Side-chain preferences of a nanobody directed at an Alistipes transporter ATPase

The target was the ATPase component of an ABC-type branched-chain amino acid transport system from Alistipes. The site addressed by the nanobody comprised a short strand, the loop following it, which is rich in proline and aromatic residues, and parts of the neighbouring helices and loops.

The target sequence was: MPPAEKHILEIDSAELAFGERRILSGVYLLVETGGVTAVLGRNGCGKSCLMKILSGSLKAGFCSMRIDGKWHRRFTEKEIRYLPQHPFIPGWLRLERALGDFGLQREDLERWFPEFISLRGTRIGELSGGEQRILECFIILRSPARFILLDEPFSQIAPLHVATLQTLIRQEKATKGILLTDHMYRHVTGIADRLYVMADGQAYPCENDEDLVRRGYLNHL

The starting nanobody sequence was: QVQLQESGGGLVQPGGSLRLSCAASIFVFHNYMMSWVRQAPGEGREWVSYINYNGDRTYYADSVKGRFTIARDNVKNTLYLLMDSLKSDDTAVYYCARVLGGRRDYYKEENYDVWGQGTQVTVSS

Predicted starting complex, target first:
């Protein structure tokens, strides 16, 4: 297996306000290929806004987005693929057609998530919310982009399937850089190579559990 | 802020051709499936075509199949609709739209979360 090429995605000095309410106040973080960067924070702290700015779904008041030090206003499909919080696969497509549209085979999905064998021929809109989320996570994680952005990937997903997705994330980081958001530390503790906690409109690097208490994410260790 | 902007509409005679363009900005264009949707005077919106995120799969309404071609350029963040053999019943405002996932009905406005302003296509002799 050839060694993965090292690349760095950065967002720098990200500012966002809605009227008088400031959401982001000079946010910086980075994502390296070969690793998983996780952003933890309470609901409403700006995690989704940050992901939307990176994905281009929301315009910051100011930010600098860079790959390998070079400024980017927008990203190509070889640079970034993004899992939004809301469904993005048309519900009228049958499962096999949706996978085929993303260059994937149903057998690959069924190998990771065997319960989809009984769902062959099902339209996406007939899947449960958790099943739709699993499918969308799988599609984005298996894409050949340099960086994968996952906005709350584990939401609506049963604990057993969270473990499977975590294993897939650990596998896929070998060839790409992964950024994900979550509000639950237990989801990221075994997969994050770099951790940030969002508080007070900023993203703070977090090296240990004491940092979580210091930044107000946990009350006690 | 304008996220999708169509151009290339106009007046054309029956049998003529037009090429519509839709410039995307302020989102990760290559992350999404995109559609063309049209609305004739006094009618509801009618789905025309969609294209997958990288452009290698396309789908068309029966009314336009074989005459229209959808394409995208993910470097230029532009969606296209090449319309050939135009008929008078193709007269409509044409919109590009970003597909909102999980919805069962592709005819409904609620199945798209970002819309362009529209460009008028008029086919008359």
């Amino acid at each position: 297996m050839p060694p993965a090429e090292k690349h760095i995605l950065e967002i720098d000095s990200a500012e966002l306000a809605f009227g008088e309410r400031r959401i982001l106040s000079g946010v910086y973080l980075l994502v390296e290929t070969g690793g998983v960067t996780a952003v933890l924070g309470r609901n409403g702290c700006g995690k989704s806004c940050l992901m939307k700015i990176l994905s281009g779904s929301l315009k910051a008041g100011f930010c600098s987005m860079r790959i390998d030090g070079k400024w980017h206003r927008r990203f190509t499909e070889k640079e970034i693929r993004y899992l939004p919080q809301h469904p993005f696969i048309p519900g009228w497509l049958r499962l096999e057609r949706a996978l085929g549209d993303f260059g994937l085979q149903r057998e690959d999905l069924e190998r990771w998530f065997p319960e989809f064998i009984s769902l062959r021929g099902t339209r996406i809109g007939e899947l449960s919310g958790g099943e739709q989320r699993i499918l969308e996570c799988f599609i984005i994680l298996r894409s050949p982009a340099r960086f994968i952005l996952l906005d709350e990937p584990f939401s609506q997903i049963a604990p057993l399937h969270v473990a499977t997705l975590q294993t897939l994330i650990r596998q896929e980081k070998a060839t790409k850089g992964i950024l994900l958001t979550d509000h639950m530390y237990r989801h990221v503790t075994g997969i994050a190579d770099r951790l940030y906690v969002m508080a007070d409109g900023q993203a703070y690097p977090c090296e240990n559990d004491e940092d979580l208490v210091r930044r107000g994410y946990l009350n006690h260790l | 802020q304008v996220q999708l902007q169509e151009s290339g509409g106009g007046l054309v005679q029956p049998g003529g051709s037009l090429r519509l363009s839709c410039a995307a900005s302020i989102f990760v264009f290559h992350n999404y499936m995109m559609s063309w949707v049209r609305q004739a005077p006094g009618e509801g919106r009618e789905w025309v075509s969609y294209i997958n995120y990288n452009g290698d799969r396309t789908y068309y309404a029966d009314s336009v199949k074989g005459r229209f071609t959808i394409a995208r350029d993910n470097v230029k963040n532009t969606l296209y609709l090449l319309m050939d053999s135009l008929k008078s019943d193709d007269t409509a405002v044409y919109y590009c739209a970003r597909v909102l996932g999980g919805r069962r009905d592709y005819y409904k406005e609620e199945n798209y979360d970002v819309w362009g302003q529209g460009t008028q296509v008029t086919v008359s002799s």

All structures and changes in binding described here were computed from predicted interfaces, and none was measured. Residues are numbered sequentially along each chain rather than by an antibody scheme, and belong to the binder unless assigned to the target. Each variant was made from the running best, initially the starting design, and compared with it.

The Asn52Tyr variant, in CDR2, showed poorer predicted binding and was set aside. Asn52 had only grazed target Asp101, and with tyrosine there the model reached no reliable pose. The ring may have been too large for the space beside that helix, although there were no new contacts from which to judge.

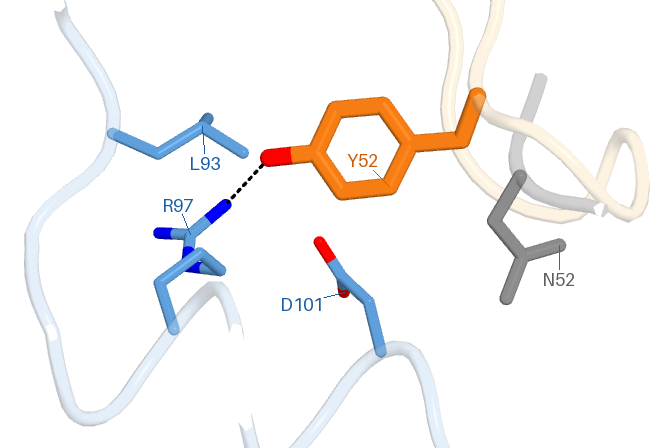
Asn52Tyr is shown with the old side chain in gray, the new one in orange, and target Leu93, Arg97 and Asp101 in blue. The close-ups each come from a single predicted structure, whose polar contacts are dashed; the text goes by what most predictions agree on, which may be fewer bonds.

Leu100Ala, in CDR3, was predicted to make the nanobody a tighter binder, and this variant became the running best. Leucine had made marginal contact with target Pro87, and alanine lay just as lightly against target Pro90, while Arg57 gained packing against target Arg97. Removing a bulky side chain that contributed little may have let the binder settle more comfortably on the site.

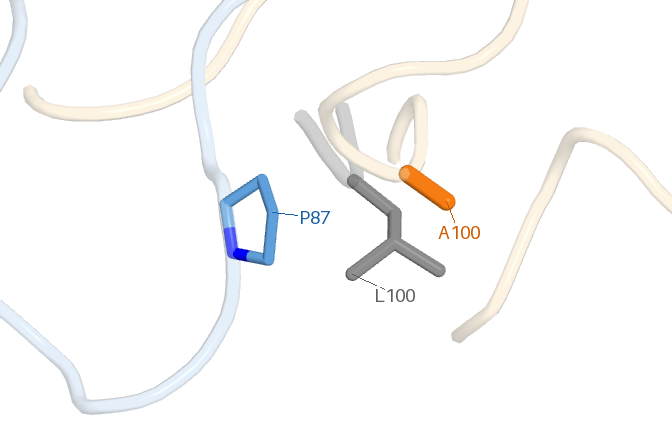
Leu100Ala is shown beside target Pro87.

The CDR1 mutation Val28Ala led to a large loss of predicted affinity. Valine had rested against target Ser55 and Tyr82, whereas the alanine variant could not be placed with confidence. The branched side chain probably filled a space between the target's helix and strand that a single methyl group could not, and valine was kept.

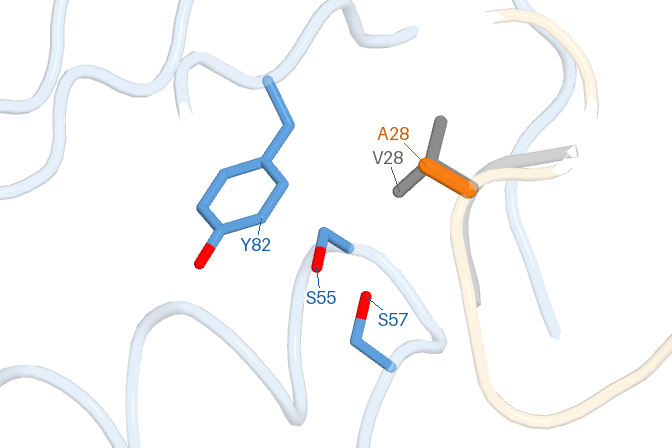
Val28Ala is shown with target Ser55, Ser57 and Tyr82.

Carrying Phe27Met, also in CDR1, the nanobody was expected to bind more strongly than the running best, which it replaced. Both residues formed the same backbone hydrogen bond with target Gly56, and elsewhere Tyr59 lost a hydrogen bond to target Arg97. These contacts did not explain the gain, though flexible methionine may have been easier to accommodate than a rigid ring.

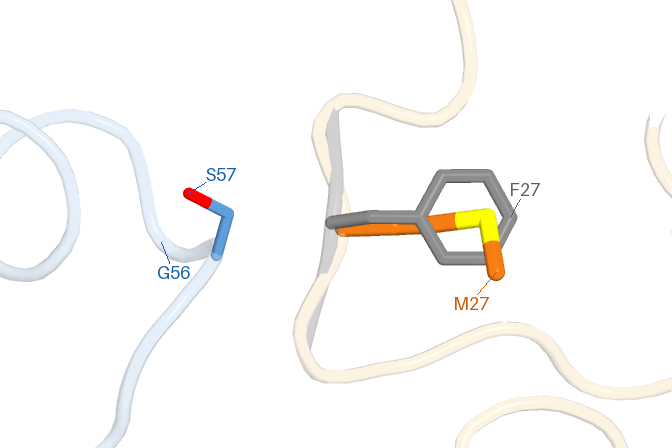
Phe27Met is shown next to target Gly56 and Ser57.

The Arg57Tyr variant, in CDR2, showed much poorer binding in the model. Arginine had lain against target Arg97, despite their like charges, and formed a salt bridge with target Asp101. Tyrosine kept the packing and hydrogen-bonded to target Arg97, but gave up the salt bridge. Asp56 also ceased to lie near the like-charged target Asp101. Relief of these repulsions apparently did not make up for losing the ion pair and fitting in a ring.

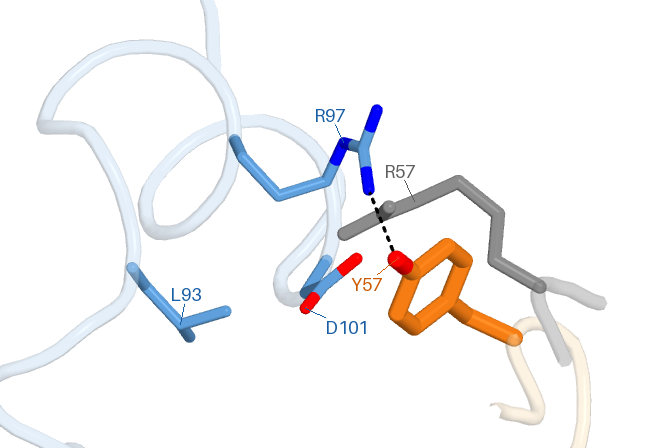
Arg57Tyr is shown with target Leu93, Arg97 and Asp101.

Tyr32Val, in CDR1, was predicted to make the nanobody a far looser binder than the running best. The tyrosine ring had packed against target Phe88, and no dependable pose emerged with valine. Although hydrophobic, valine was presumably too short to replace the contact between the aromatic rings.

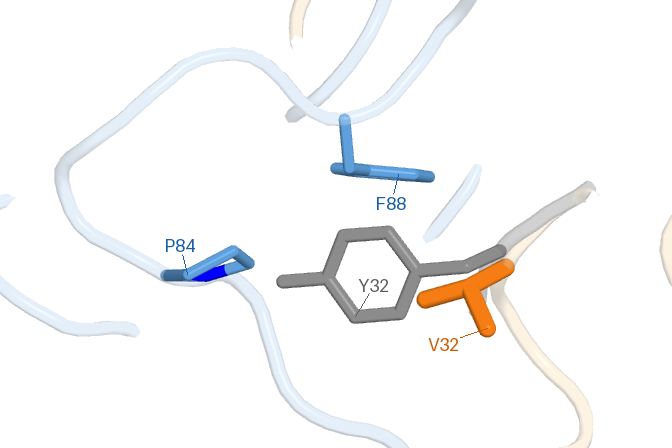
The Tyr32Val variant is laid onto the earlier design's pose, with target Pro84 and Phe88.

For Gly101Val, in CDR3, the result was a steep fall in predicted affinity. The glycine backbone had hydrogen-bonded to that of target Pro87, while the valine variant's position was left uncertain. Glycine permits close approach between chains and adopts conformations that a beta-branched residue resists, and either property could have mattered here.

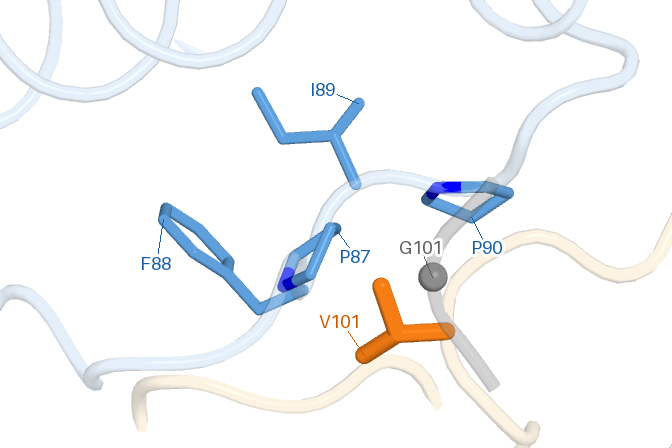
Gly101Val is shown alongside target Pro87, Phe88, Ile89 and Pro90.

With Asn31Val in CDR1, the nanobody was modelled as a weaker binder than the running best. Asparagine had hydrogen-bonded to the backbone of target Tyr82, whereas valine packed against target Arg81, Pro84 and Phe88. Tyr32 and Arg104 gained contacts, but Ile26 lost its packing against target Ser57, as did Val28 against target Ser55. The added nonpolar contact seemed a poor exchange for a hydrogen bond that may have held CDR1 in register.

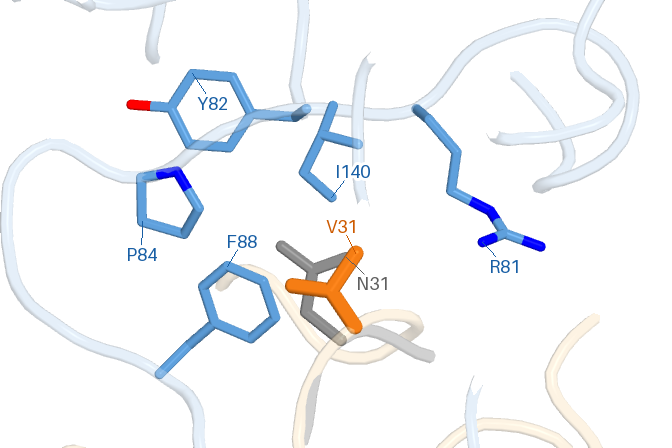
Asn31Val is shown among target Arg81, Tyr82, Pro84, Phe88 and Ile140.

The Tyr106Phe variant, in CDR3, showed reduced predicted binding. Both rings lay against target Trp92, and His30 gained a hydrogen bond to the backbone of target Ile80, so the contacts gave no clear reason for the loss. The tyrosine hydroxyl may have helped by facing solvent or supporting the shape of the loop.

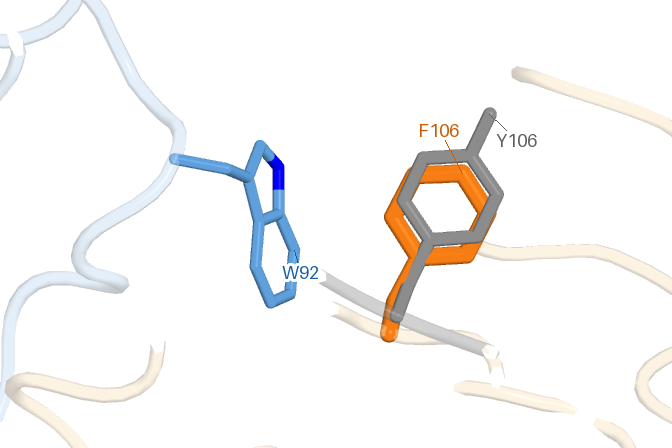
Tyr106Phe is shown beside target Trp92.

Tyr32Trp was computed to loosen binding greatly relative to the running best. Tryptophan preserved this CDR1 position's contact with target Phe88 and reached target Pro84 as well, and His30 again bonded to the backbone of target Ile80. More contact therefore did not mean a better outcome. Together with the valine result, this suggested a space closely matched to the size and shape of tyrosine.

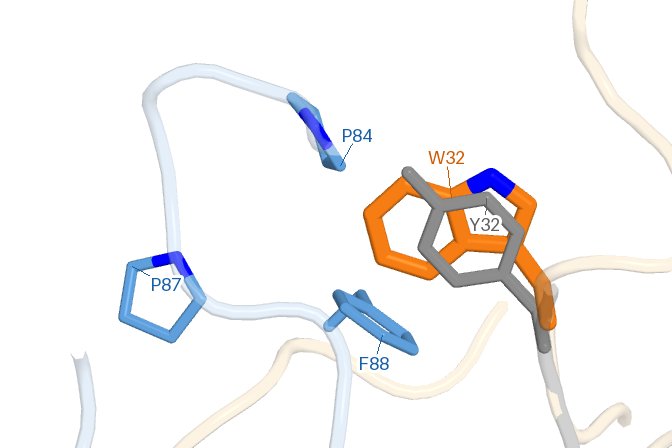
Tyr32Trp is shown with target Pro84, Pro87 and Phe88.

The CDR3 mutation Arg103Gln brought a loss of predicted affinity. Glutamine retained the backbone hydrogen bonds that arginine had made with target Gly91 and Trp92, and the bond from His30 to target Ile80 appeared here too. The contacts left the decline unexplained, since both residues engaged the target through the main chain alone.

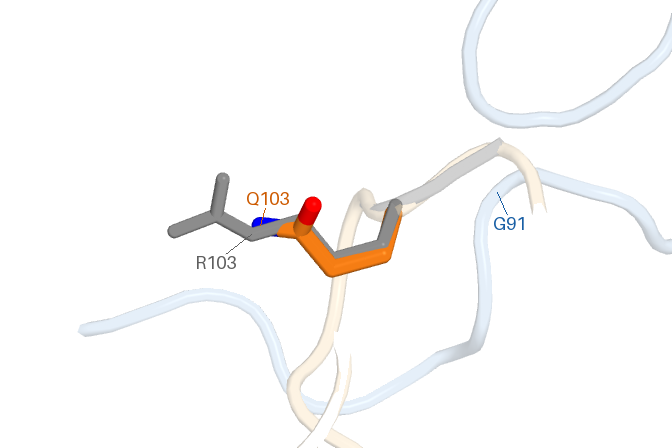
Arg103Gln is shown next to target Gly91.

Carrying Tyr106Ala, the nanobody was expected to bind more weakly than the running best. Alanine still touched target Trp92 from CDR3, and Asn52, Tyr59 and Arg104 gained hydrogen bonds to target Asp101, Arg97 and Gly125, respectively. A methyl group covers much less of an indole than a ring does, which may have outweighed those gains. As phenylalanine had also fallen short, the whole tyrosine side chain appeared to matter.

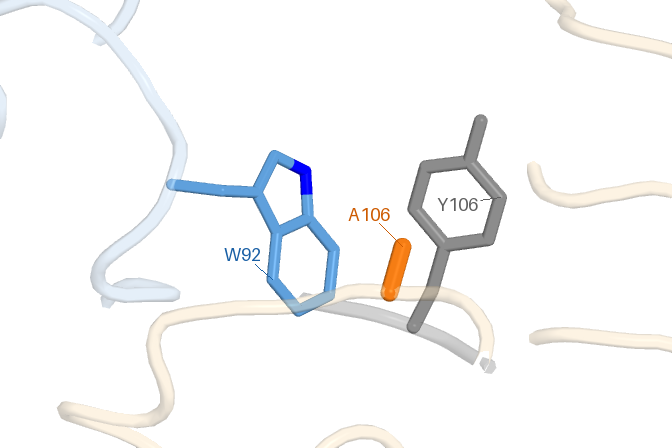
Tyr106Ala is shown beside target Trp92.

The Arg57Asn variant showed poorer computed binding. Asparagine replaced the salt bridge from CDR2 to target Asp101 with a hydrogen bond and no longer packed against target Arg97. The like-charge pairings of positions 56 and 57 with the target both disappeared, yet a short, neutral amide seemed unable to match the reach and charge of arginine.

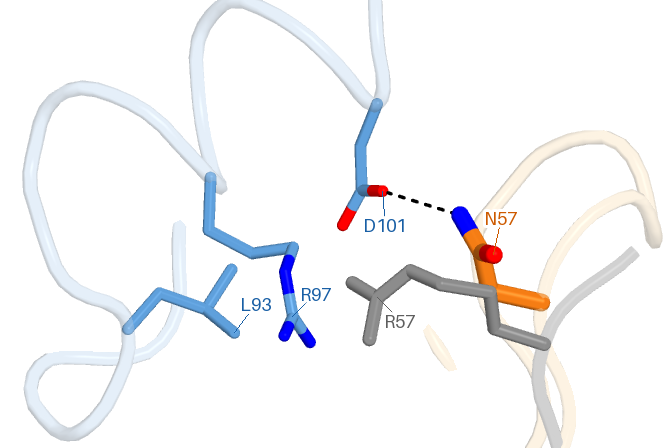
Arg57Asn is shown with target Leu93, Arg97 and Asp101.

Arg57Asp, which reversed the charge at that position, was predicted to give a looser binder than the running best. Aspartate packed against target Arg97 and formed a salt bridge with it, but now lay near the like-charged target Asp101, while Arg104 gained a hydrogen bond to the backbone of target Gly125. Either charge thus met both attraction and repulsion on this helix. The long arginine side chain may have been better able to reach its partner while easing the repulsion, and it was retained.

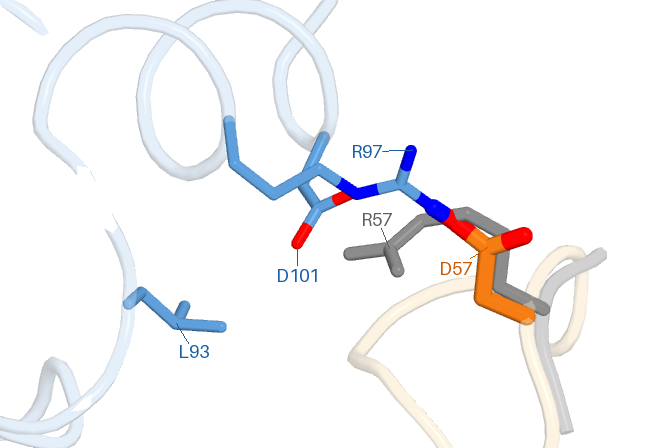
Arg57Asp is shown with target Leu93, Arg97 and Asp101.

For Arg103Ser, in CDR3, the result was a large gain in predicted affinity, and the variant became the running best. Serine kept the backbone hydrogen bonds to target Gly91 and Trp92 and added packing against that tryptophan, while Asn52 gained a hydrogen bond to target Asp101. Because glutamine had done worse than arginine, removal of the positive charge was unlikely to be the whole reason. A small, neutral side chain probably allowed the two loops to fit more closely.

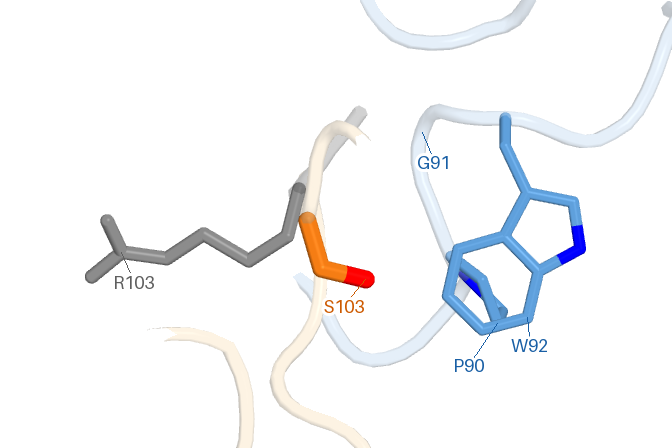
Arg103Ser is shown alongside target Pro90, Gly91 and Trp92.

With His30Lys in CDR1, the nanobody was modelled as a much weaker binder than the running best. Histidine had packed against both target Glu77 and target Arg81. Lysine formed a salt bridge with the glutamate but brought its positive charge close to the arginine. Although Met33 gained contact with target Leu93, the framework residues Asn74 and Val75 lost their hydrogen bonds to target Glu77 and Arg74, respectively. A largely neutral histidine appeared better suited to lying between these opposite charges.

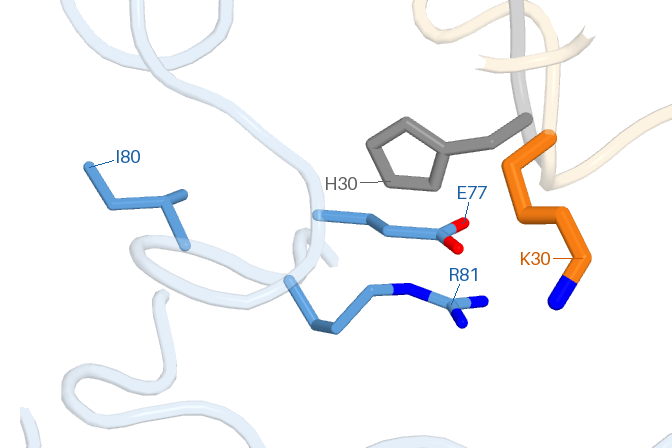
His30Lys is shown with target Glu77, Ile80 and Arg81.

The Ser103Asp variant showed far poorer predicted binding. Aspartate kept the CDR3 backbone bond to target Gly91 but lost both the hydrogen bond and the packing with target Trp92. Asn31 also lost contact with target Phe88, and Asn52 its bond to target Asp101, and new contacts from His30, Met33 and Gly101 did not compensate. A carboxylate is costly to strip of water, which may have made it a poor neighbour for this largely nonpolar loop.

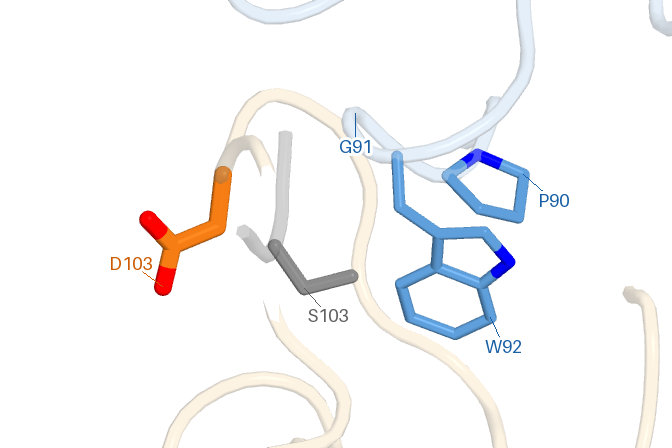
Ser103Asp is shown alongside target Pro90, Gly91 and Trp92.

The best design overall combined Phe27Met, Leu100Ala and Arg103Ser. It was predicted to bind far better than the starting nanobody, and its interface was modelled with confidence.

Its sequence was: QVQLQESGGGLVQPGGSLRLSCAASIMVFHNYMMSWVRQAPGEGREWVSYINYNGDRTYYADSVKGRFTIARDNVKNTLYLLMDSLKSDDTAVYYCARVAGGSRDYYKEENYDVWGQGTQVTVSS

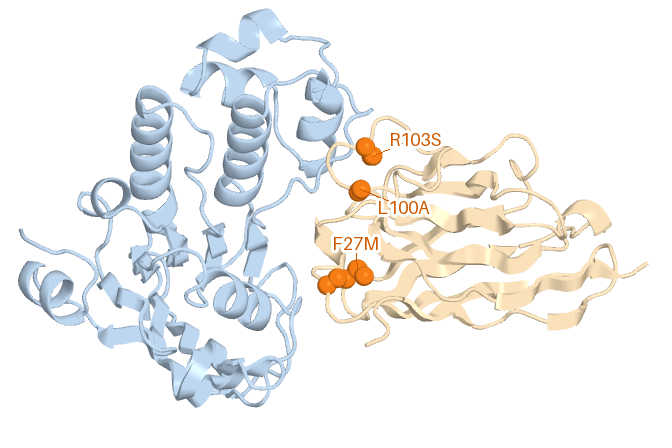
The whole final complex is shown with the target in pale blue, the binder in pale orange, and the side chains that differ from the start as orange spheres.

Taken together, the predictions favoured a binder whose CDR3 ran backbone to backbone along the target loop from Pro87 to Trp92. In the final design Gly102 and Ser103 supplied the hydrogen bonds, while Met33, Tyr50, Val99 and Tyr106 packed around target Pro90 and Trp92. The preferred residues along the paired stretch were small and uncharged, namely alanine at 100, glycine at 101 and serine at 103, with a full tyrosine nearby at 106. In CDR1 the model favoured methionine over phenylalanine at 27, valine at 28 against target Ser55 and Tyr82, histidine at 30 between target Glu77 and Arg81, a hydrogen-bonding asparagine at 31, and tyrosine at 32 against target Phe88. In CDR2 it favoured a compact asparagine at 52 and arginine at 57, both engaging target Asp101.

The predictions argued against adding bulk at 32, 52 or 101, trimming the packing side chains at 28, 32 or 106, and placing a long or charged residue at 103. They also disfavoured trading the hydrogen bond at 31 for nonpolar contact, and forming a new salt bridge from lysine at 30 or aspartate at 57, where the target presented both charges side by side.